# Substitutions in a minibinder against a bacterial HNH endonuclease

The target was a bacterial HNH endonuclease, or possibly one domain of it. Its binding site combined a loop rich in aromatic and small polar residues with neighbouring helices and strands.

Target sequence: MLEERNTTVETEEELYQAVKQAMKDDRIERKRHLENRKSIYPEVYEVATKAFKRNPYVITEVLIRAKGVCEKCNKKAPFNRASDGSPYLEVHHIKRLVDGGEDTVENAMAVCPNCHRELHYG

Starting binder, 91 residues: SEENAKLLIEWSLQMVEDLEKISMKDSEEVEEFLYNILMLLEELAEYSEKYKKIYEEGIKYIMRIISAENEEEYKKYAREFRNYLEEALNQ

The predicted pose of the binder on its target:
Amino acid sequence: MLEERNTTVETEEELYQAVKQAMKDDRIERKRHLENRKSIYPEVYEVATKAFKRNPYVITEVLIRAKGVCEKCNKKAPFNRASDGSPYLEVHHIKRLVDGGEDTVENAMAVCPNCHRELHYG
Amino acid sequence: SEENAKLLIEWSLQMVEDLEKISMKDSEEVEEFLYNILMLLEELAEYSEKYKKIYEEGIKYIMRIISAENEEEYKKYAREFRNYLEEALNQ
């Protein structure tokens, strides 16, 4: 529970590890759903996967760092995902991988969909 | 909620509008947009059977776009996808 950081959890590190573990557990279930959908629509998901060779650990770390707040506009995520309850933010590479950017936490930011679209054109 | 589902459709529509403006030769950018659209529609599919059908139709449009052989086909399929999402949003 990101919004209840002031309960019995004594340190920021303990909260960070608890959120990190919860996101990993949800990722196992999301992976199972994605593999099922890949078996039905393989061409679409291969294009999507190839274009976005992402380290899942980087994605998870960036979303944890953001704590449900868009890192561009500083507003809360617009809502929580129906699929897993997590805040709806998208991960954007600051420098595109094709331009020599690295798939790292330092080269990534969590953004709301409005800011994400703006970053592609801004 | 229904409001959130409409937001997911609106964001998908905005991404498809942007896709129409991108050349198919900018393949990484096209793939990045298609990935984001796919993720938006996957989330939408979780809301109800009505929205799952929009996801399933969206998949068909995405397949047409990645199969396009030239810019005219690519733009045509992207425009058809935009029109579909506009209609879906008004329902």

All structures were modelled, so every effect on binding described here is a prediction and not a measurement. Each design was built from and compared with the baseline, the best design up to that point.

## Contacts across the three helices

The first design changed Asp18 to Glu, Glu43 to Gln and Glu56 to Ala, and ranked far worse. No reliable complex emerged. Asp18 in helix 1 had formed a salt bridge with target Arg117, and Glu43 in helix 2 had hydrogen-bonded to target Ala82 and Ser83. Disturbing either was a plausible cause, whereas Glu56 in helix 3 had been peripheral.

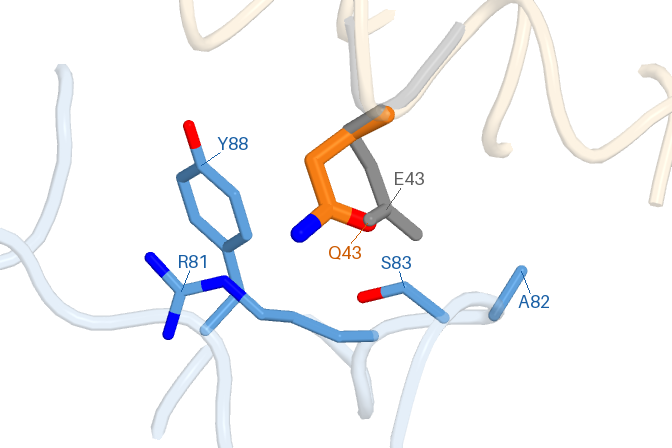
Glu43 to Gln, overlaid on the baseline pose near target Arg81, Ala82, Ser83 and Tyr88, with the old side chain gray, the new one orange and target residues blue. In every panel, a dashed line is a polar contact in that particular model; a bond that most other predictions lack is treated as absent in the text.

Leu8 to Met, Glu28 to Met and Leu38 to Asn together underperformed badly in silico. The binder could not be placed with confidence. The original residues had lain against target Phe79 and Tyr88, Val98, and Val44 and Tyr45, respectively, so weaker nonpolar packing may have contributed.

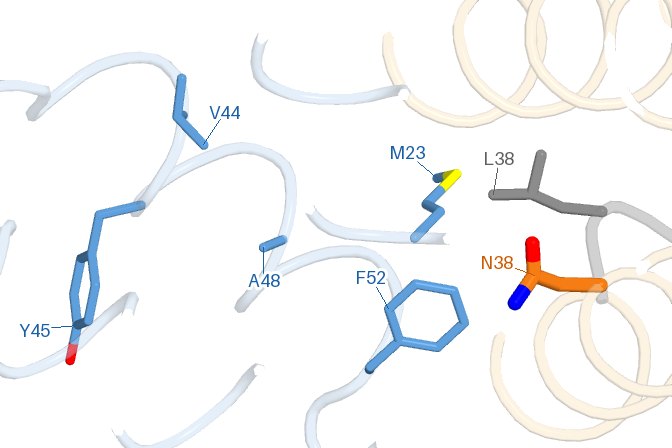
Leu38 to Asn near target Val44, Tyr45, Ala48 and Phe52.

Predicted affinity was about the same with Gln14 to Glu, Glu31 to Leu and Ile59 to Leu. Glu14 gained a salt bridge to target Arg117, Leu31 met target Glu46 and Val47, and Leu59 moved to target Tyr16. The binder shifted and its Glu42 lost polar bonds, possibly offsetting the gains.

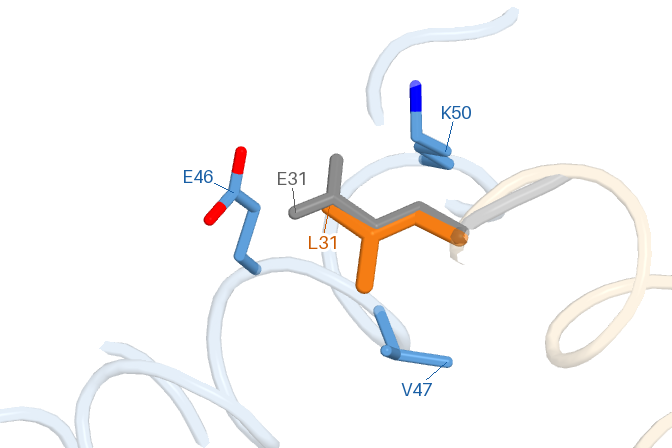
Glu31 to Leu near target Glu46, Val47 and Lys50, with the old binder overlaid on the new pose.

Combining Leu8 to Ile, Glu32 to Lys and Tyr35 to Leu left the ranking essentially unchanged. Ile8 kept target Phe79 but lost Tyr88, and Lys32 added a backbone hydrogen bond with target His120. As the binder repositioned, residue 35 exchanged target Ala48 and Phe52 for Glu43, Val44 and Val47.

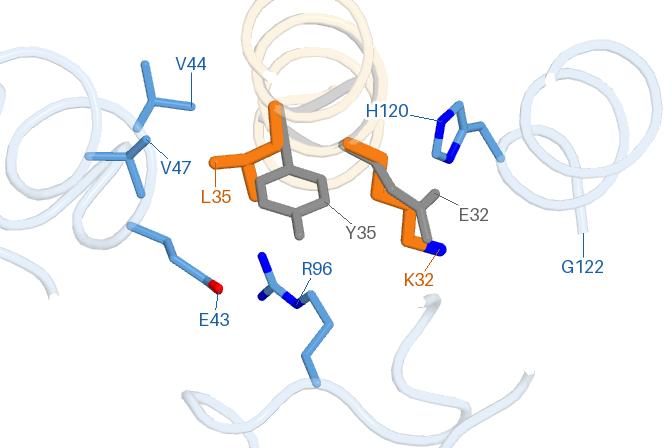
Tyr35 to Leu and Glu32 to Lys near target Val44, Val47, Arg96 and His120, with the old binder overlaid on the new pose.

## The middle of helix 2

Binder Glu43 to Leu, alone, was expected to hurt binding severely. The model found no dependable arrangement. Leucine cannot accept hydrogen bonds from the target's Ala82 backbone or Ser83, which suggested that these bonds anchored the binder.

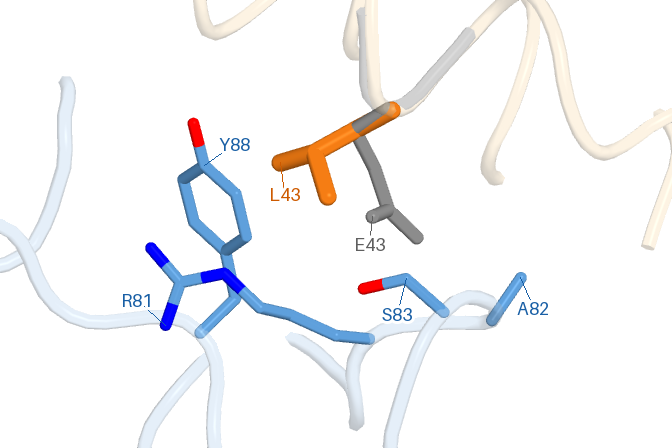
Glu43 to Leu, overlaid on the baseline pose near target Arg81, Ala82, Ser83 and Tyr88.

A design with Asn4 to Glu, Leu38 to Glu and Glu46 to Tyr ranked better and became the baseline. Glu4 stayed against target Phe79, while Glu38 largely withdrew from target Val44 and Tyr45. Tyr46 gave up a salt bridge to target Arg37 but covered Ala82 as well as Ser83. No substitution could be credited individually.

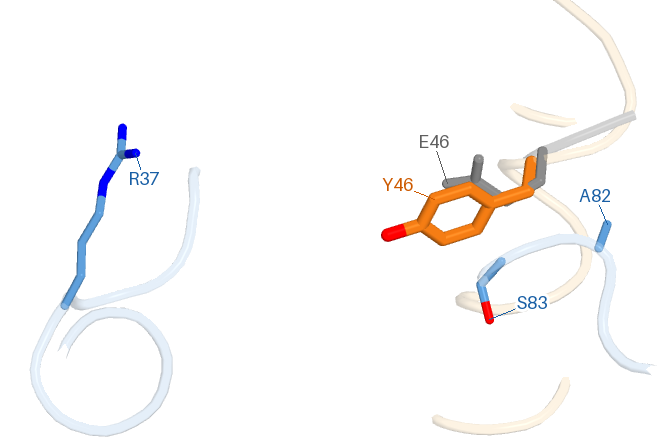
Glu46 to Tyr near target Arg37, Ala82 and Ser83.

Leu40 to Arg outperformed that baseline in silico and was kept. Leucine had rested against target Tyr88, whereas arginine reached target Glu90 in an adjusted pose. The new salt bridge probably explained the gain.

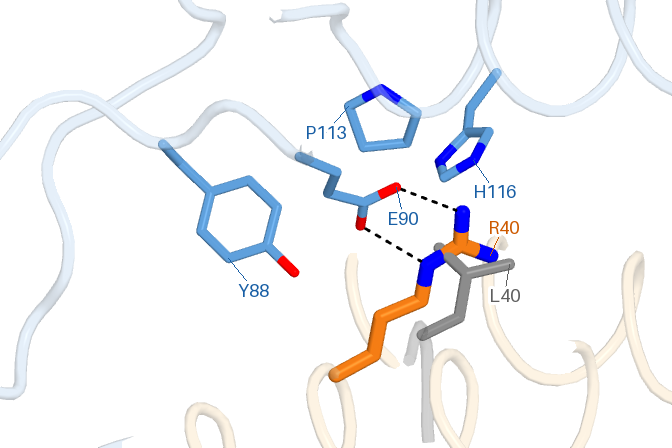
Leu40 to Arg near target Tyr88, Glu90, Pro113 and His116.

Returning Tyr46 to Glu made little difference to predicted affinity. The binder moved, retaining target Ser83 at this position but losing Ala82. The ring apparently contributed little in this baseline, which kept Tyr46.

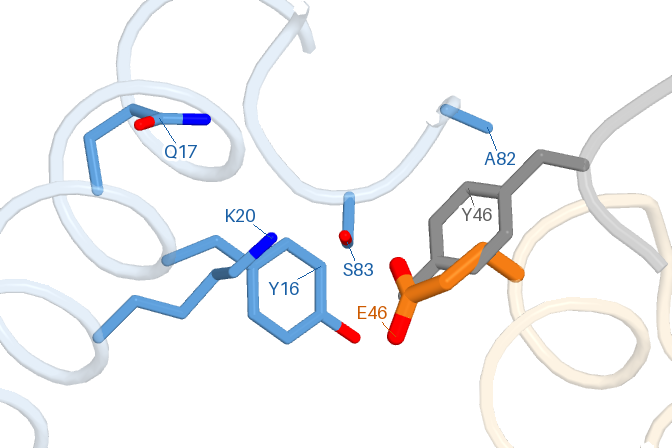
Tyr46 to Glu near target Tyr16, Gln17, Ala82 and Ser83.

With Glu31 to Arg, Glu32 to Lys and Glu43 to Asn, the ranking fell sharply. No credible complex was obtained. Glu31 had been marginal, and Lys32 had been tolerated earlier, so suspicion fell on Asn43. It was shorter than glutamate and lacked the charge for the salt bridge that Glu43 now made with target Arg81.

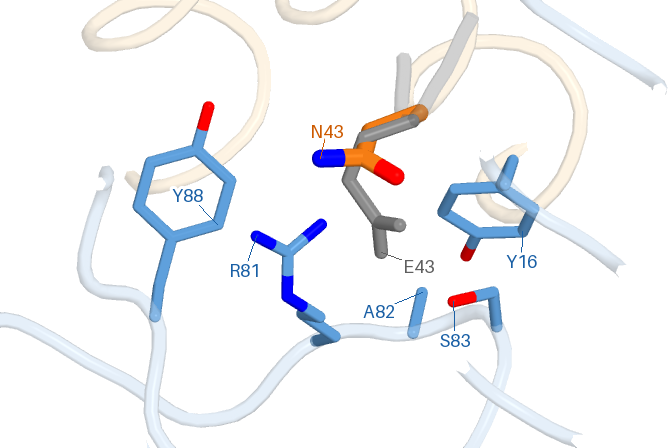
Glu43 to Asn, overlaid on the baseline pose near target Arg81, Ala82, Ser83 and Tyr88.

Predicted affinity was higher with Gln14 to Asn, Glu42 to Leu and Ser67 to Lys, and all three were carried forward. Asn14 remained against target Arg117, and Lys67 made no lasting contact. Leu42 met target Glu13 and Tyr16, where Glu42 had lacked a stable partner. In the altered pose, binder Tyr46 reached target Tyr16 and hydrogen-bonded to Gln17, while binder Ile59 met target Val9. Engaging the target's N-terminal helix was a likely source of the improvement.

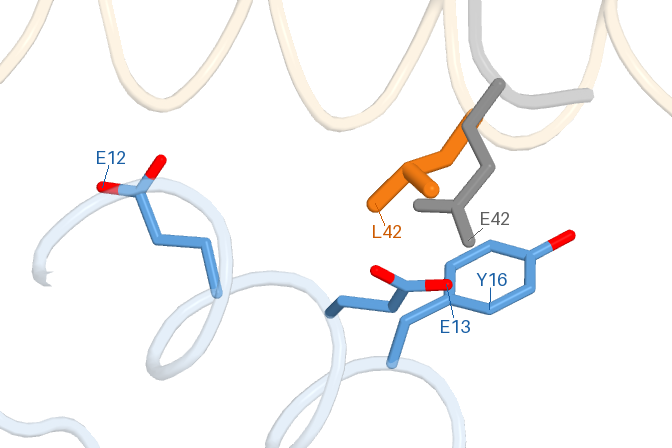
Glu42 to Leu near target Glu12, Glu13 and Tyr16.

## Aromatic and charged contacts of helices 1 and 2

Trp11 to Tyr, Met15 to Trp and Glu43 to Ala ranked far worse as a set. Tyr11 lost contact with target Pro78 and the hydrogen bond to Asn114. Ala43 abandoned the polar network around target Arg81 and Ser83. New contacts from Trp15 to target His116 and His120 apparently could not compensate.

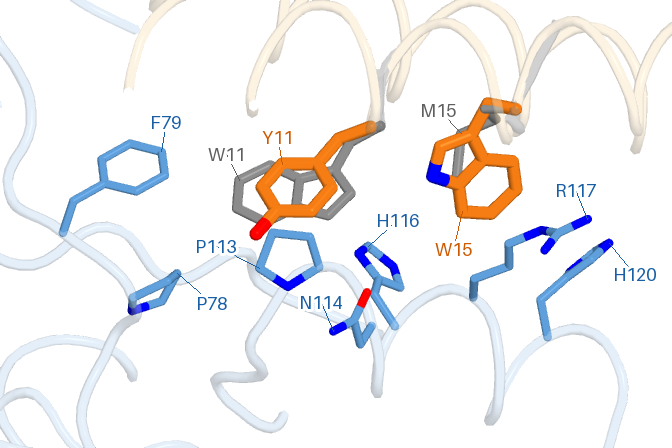
Trp11 to Tyr and Met15 to Trp near target Pro78, Phe79, Asn114, His116 and His120.

The design carrying Leu34 to Ile, Arg40 to Leu and Tyr46 to Gly had much lower predicted affinity. Its placement was uncertain. Leu34 had made no stable contact, but the other substitutions removed the partners of target Glu90, Tyr16 and Gln17. Glycine may also have destabilised helix 2.

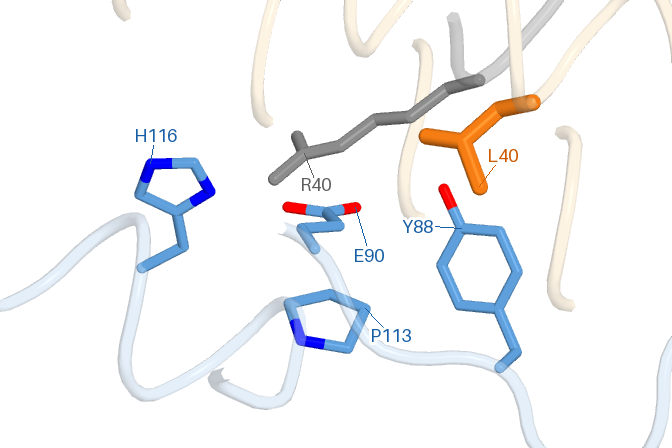
Arg40 to Leu near target Tyr88, Glu90, Pro113 and His116.

Glu32 to Asp, Tyr35 to Leu and Lys67 to Met were together expected to hurt substantially. Asp32 bonded to target Arg54 and His120 in a displaced pose, and Met67 stayed clear of the target. Tyr35 had fitted against target Glu12, Leu15 and Arg54, whereas leucine only grazed Ala51 and Arg54. Leu35 had been tolerated earlier, so any need for the ring probably arose with these newer partners.

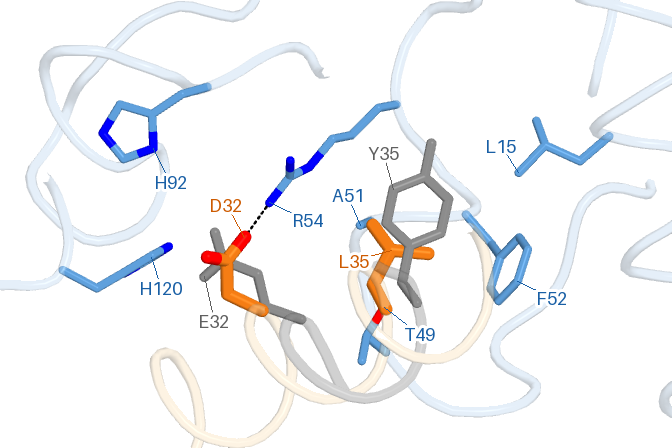
Glu32 to Asp and Tyr35 to Leu near target Leu15, Ala51, Arg54 and His120.

On its own, Tyr46 to Arg underperformed by a wide margin in silico. Arginine retained target Ser83 but lost Tyr16, Ala82 and the hydrogen bond to Gln17. Given the earlier neutral result with glutamate, the ring may have become important once it reached the target helix, or positive charge may have been unwelcome.

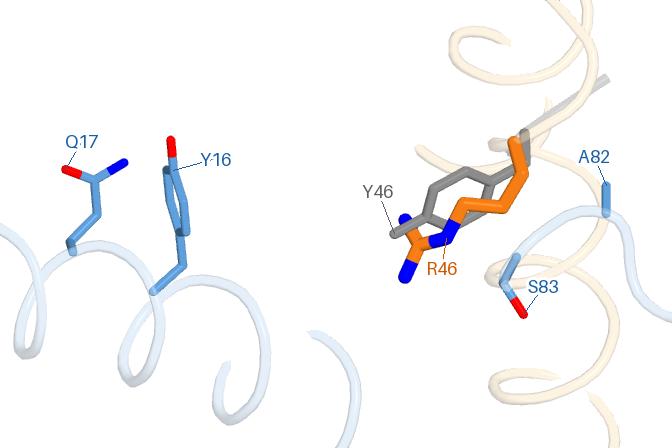
Tyr46 to Arg near target Tyr16, Gln17, Ala82 and Ser83.

## Helix 2 and the end of helix 3

A far worse ranking followed Met15 to Ala, Arg40 to Asp and Ile66 to Trp. Positions 15 and 66 made little contact before or after. Asp40 hydrogen-bonded to target Tyr88 but set a negative charge beside target Glu90, probably replacing attraction with repulsion. The binder also moved, gaining bonds to target Arg117 but losing the salt bridge from its Glu31 to target Arg54.

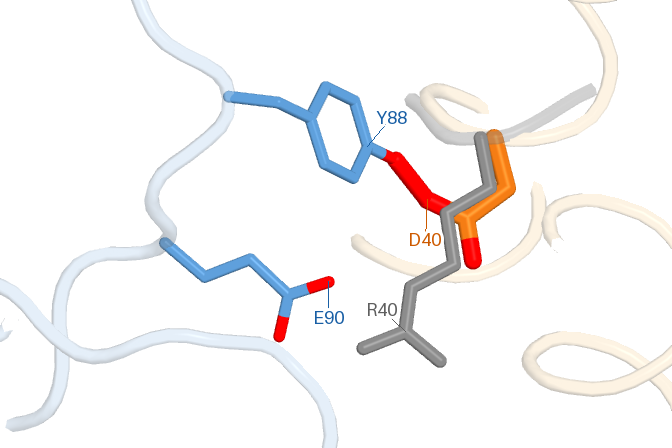
Arg40 to Asp near target Tyr88 and Glu90, with the old binder overlaid on the new pose.

Tyr46 to Lys lowered predicted affinity, though less than arginine had. Lysine preserved contact with target Tyr16 and Ser83 but lost Ala82 and Gln17. Keeping Tyr16 may have softened the penalty.

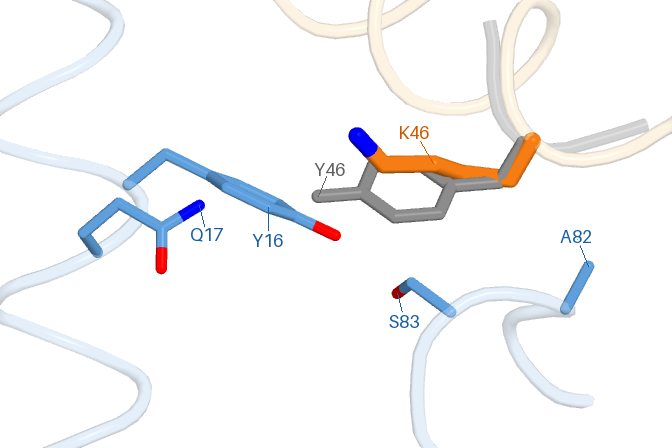
Tyr46 to Lys near target Tyr16, Gln17, Ala82 and Ser83.

Ile66 to Leu ranked worse. Isoleucine had only brushed target Thr8, Ala48 and Thr49, and leucine made no persistent contact. Binder Glu28 and Glu31 also lost target Phe52 and Ala51, respectively, suggesting an indirect effect that the local contacts did not explain.

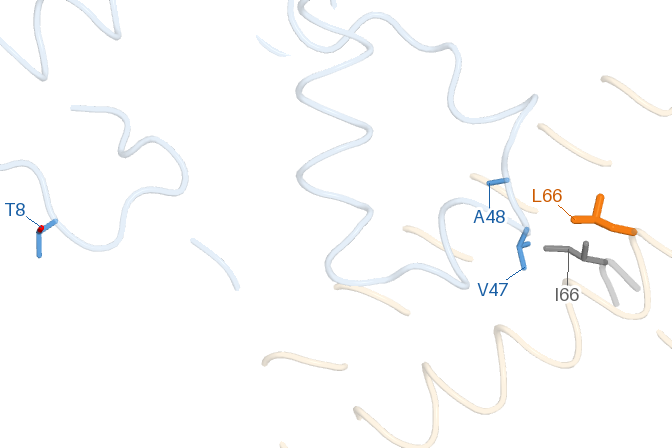
Ile66 to Leu near target Thr8, Val47 and Ala48.

## The final interface

The best design carried Asn4 to Glu, Gln14 to Asn, Leu38 to Glu, Leu40 to Arg, Glu42 to Leu, Glu46 to Tyr and Ser67 to Lys. It ranked far better than the start, with a confidently modelled interface.

Final sequence: SEEEAKLLIEWSLNMVEDLEKISMKDSEEVEEFLYNIEMRLLELAYYSEKYKKIYEEGIKYIMRIIKAENEEEYKKYAREFRNYLEEALNQ

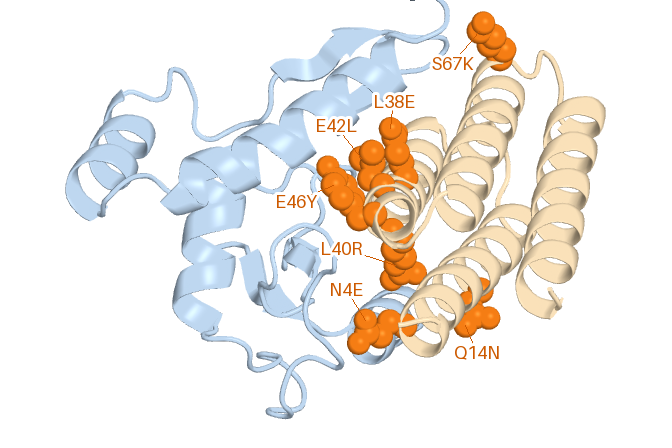
The final complex, with the target pale blue, the binder pale orange and side chains that differ from the start as orange spheres.

The predictions favored a binder centred on helix 2. Glu43 bonded to the target's Arg81–Ser83 loop, Arg40 paired with target Glu90, and Tyr46 spanned the loop and target Tyr16 and Gln17. Single substitutions supported each of these choices, and also Ile over Leu at binder position 66.

Support was less direct for a nonpolar Leu42 against target Tyr16 and an aromatic Tyr35 against target Leu15 and Arg54. The same held in helix 1, where Leu8 and Trp11 covered target Phe79 and Asp18 paired with target Arg117.

The predictions argued against replacing binder Glu43 with a neutral residue, placing an acid at position 40 beside target Glu90, or exchanging Tyr46 for a flexible, positively charged side chain.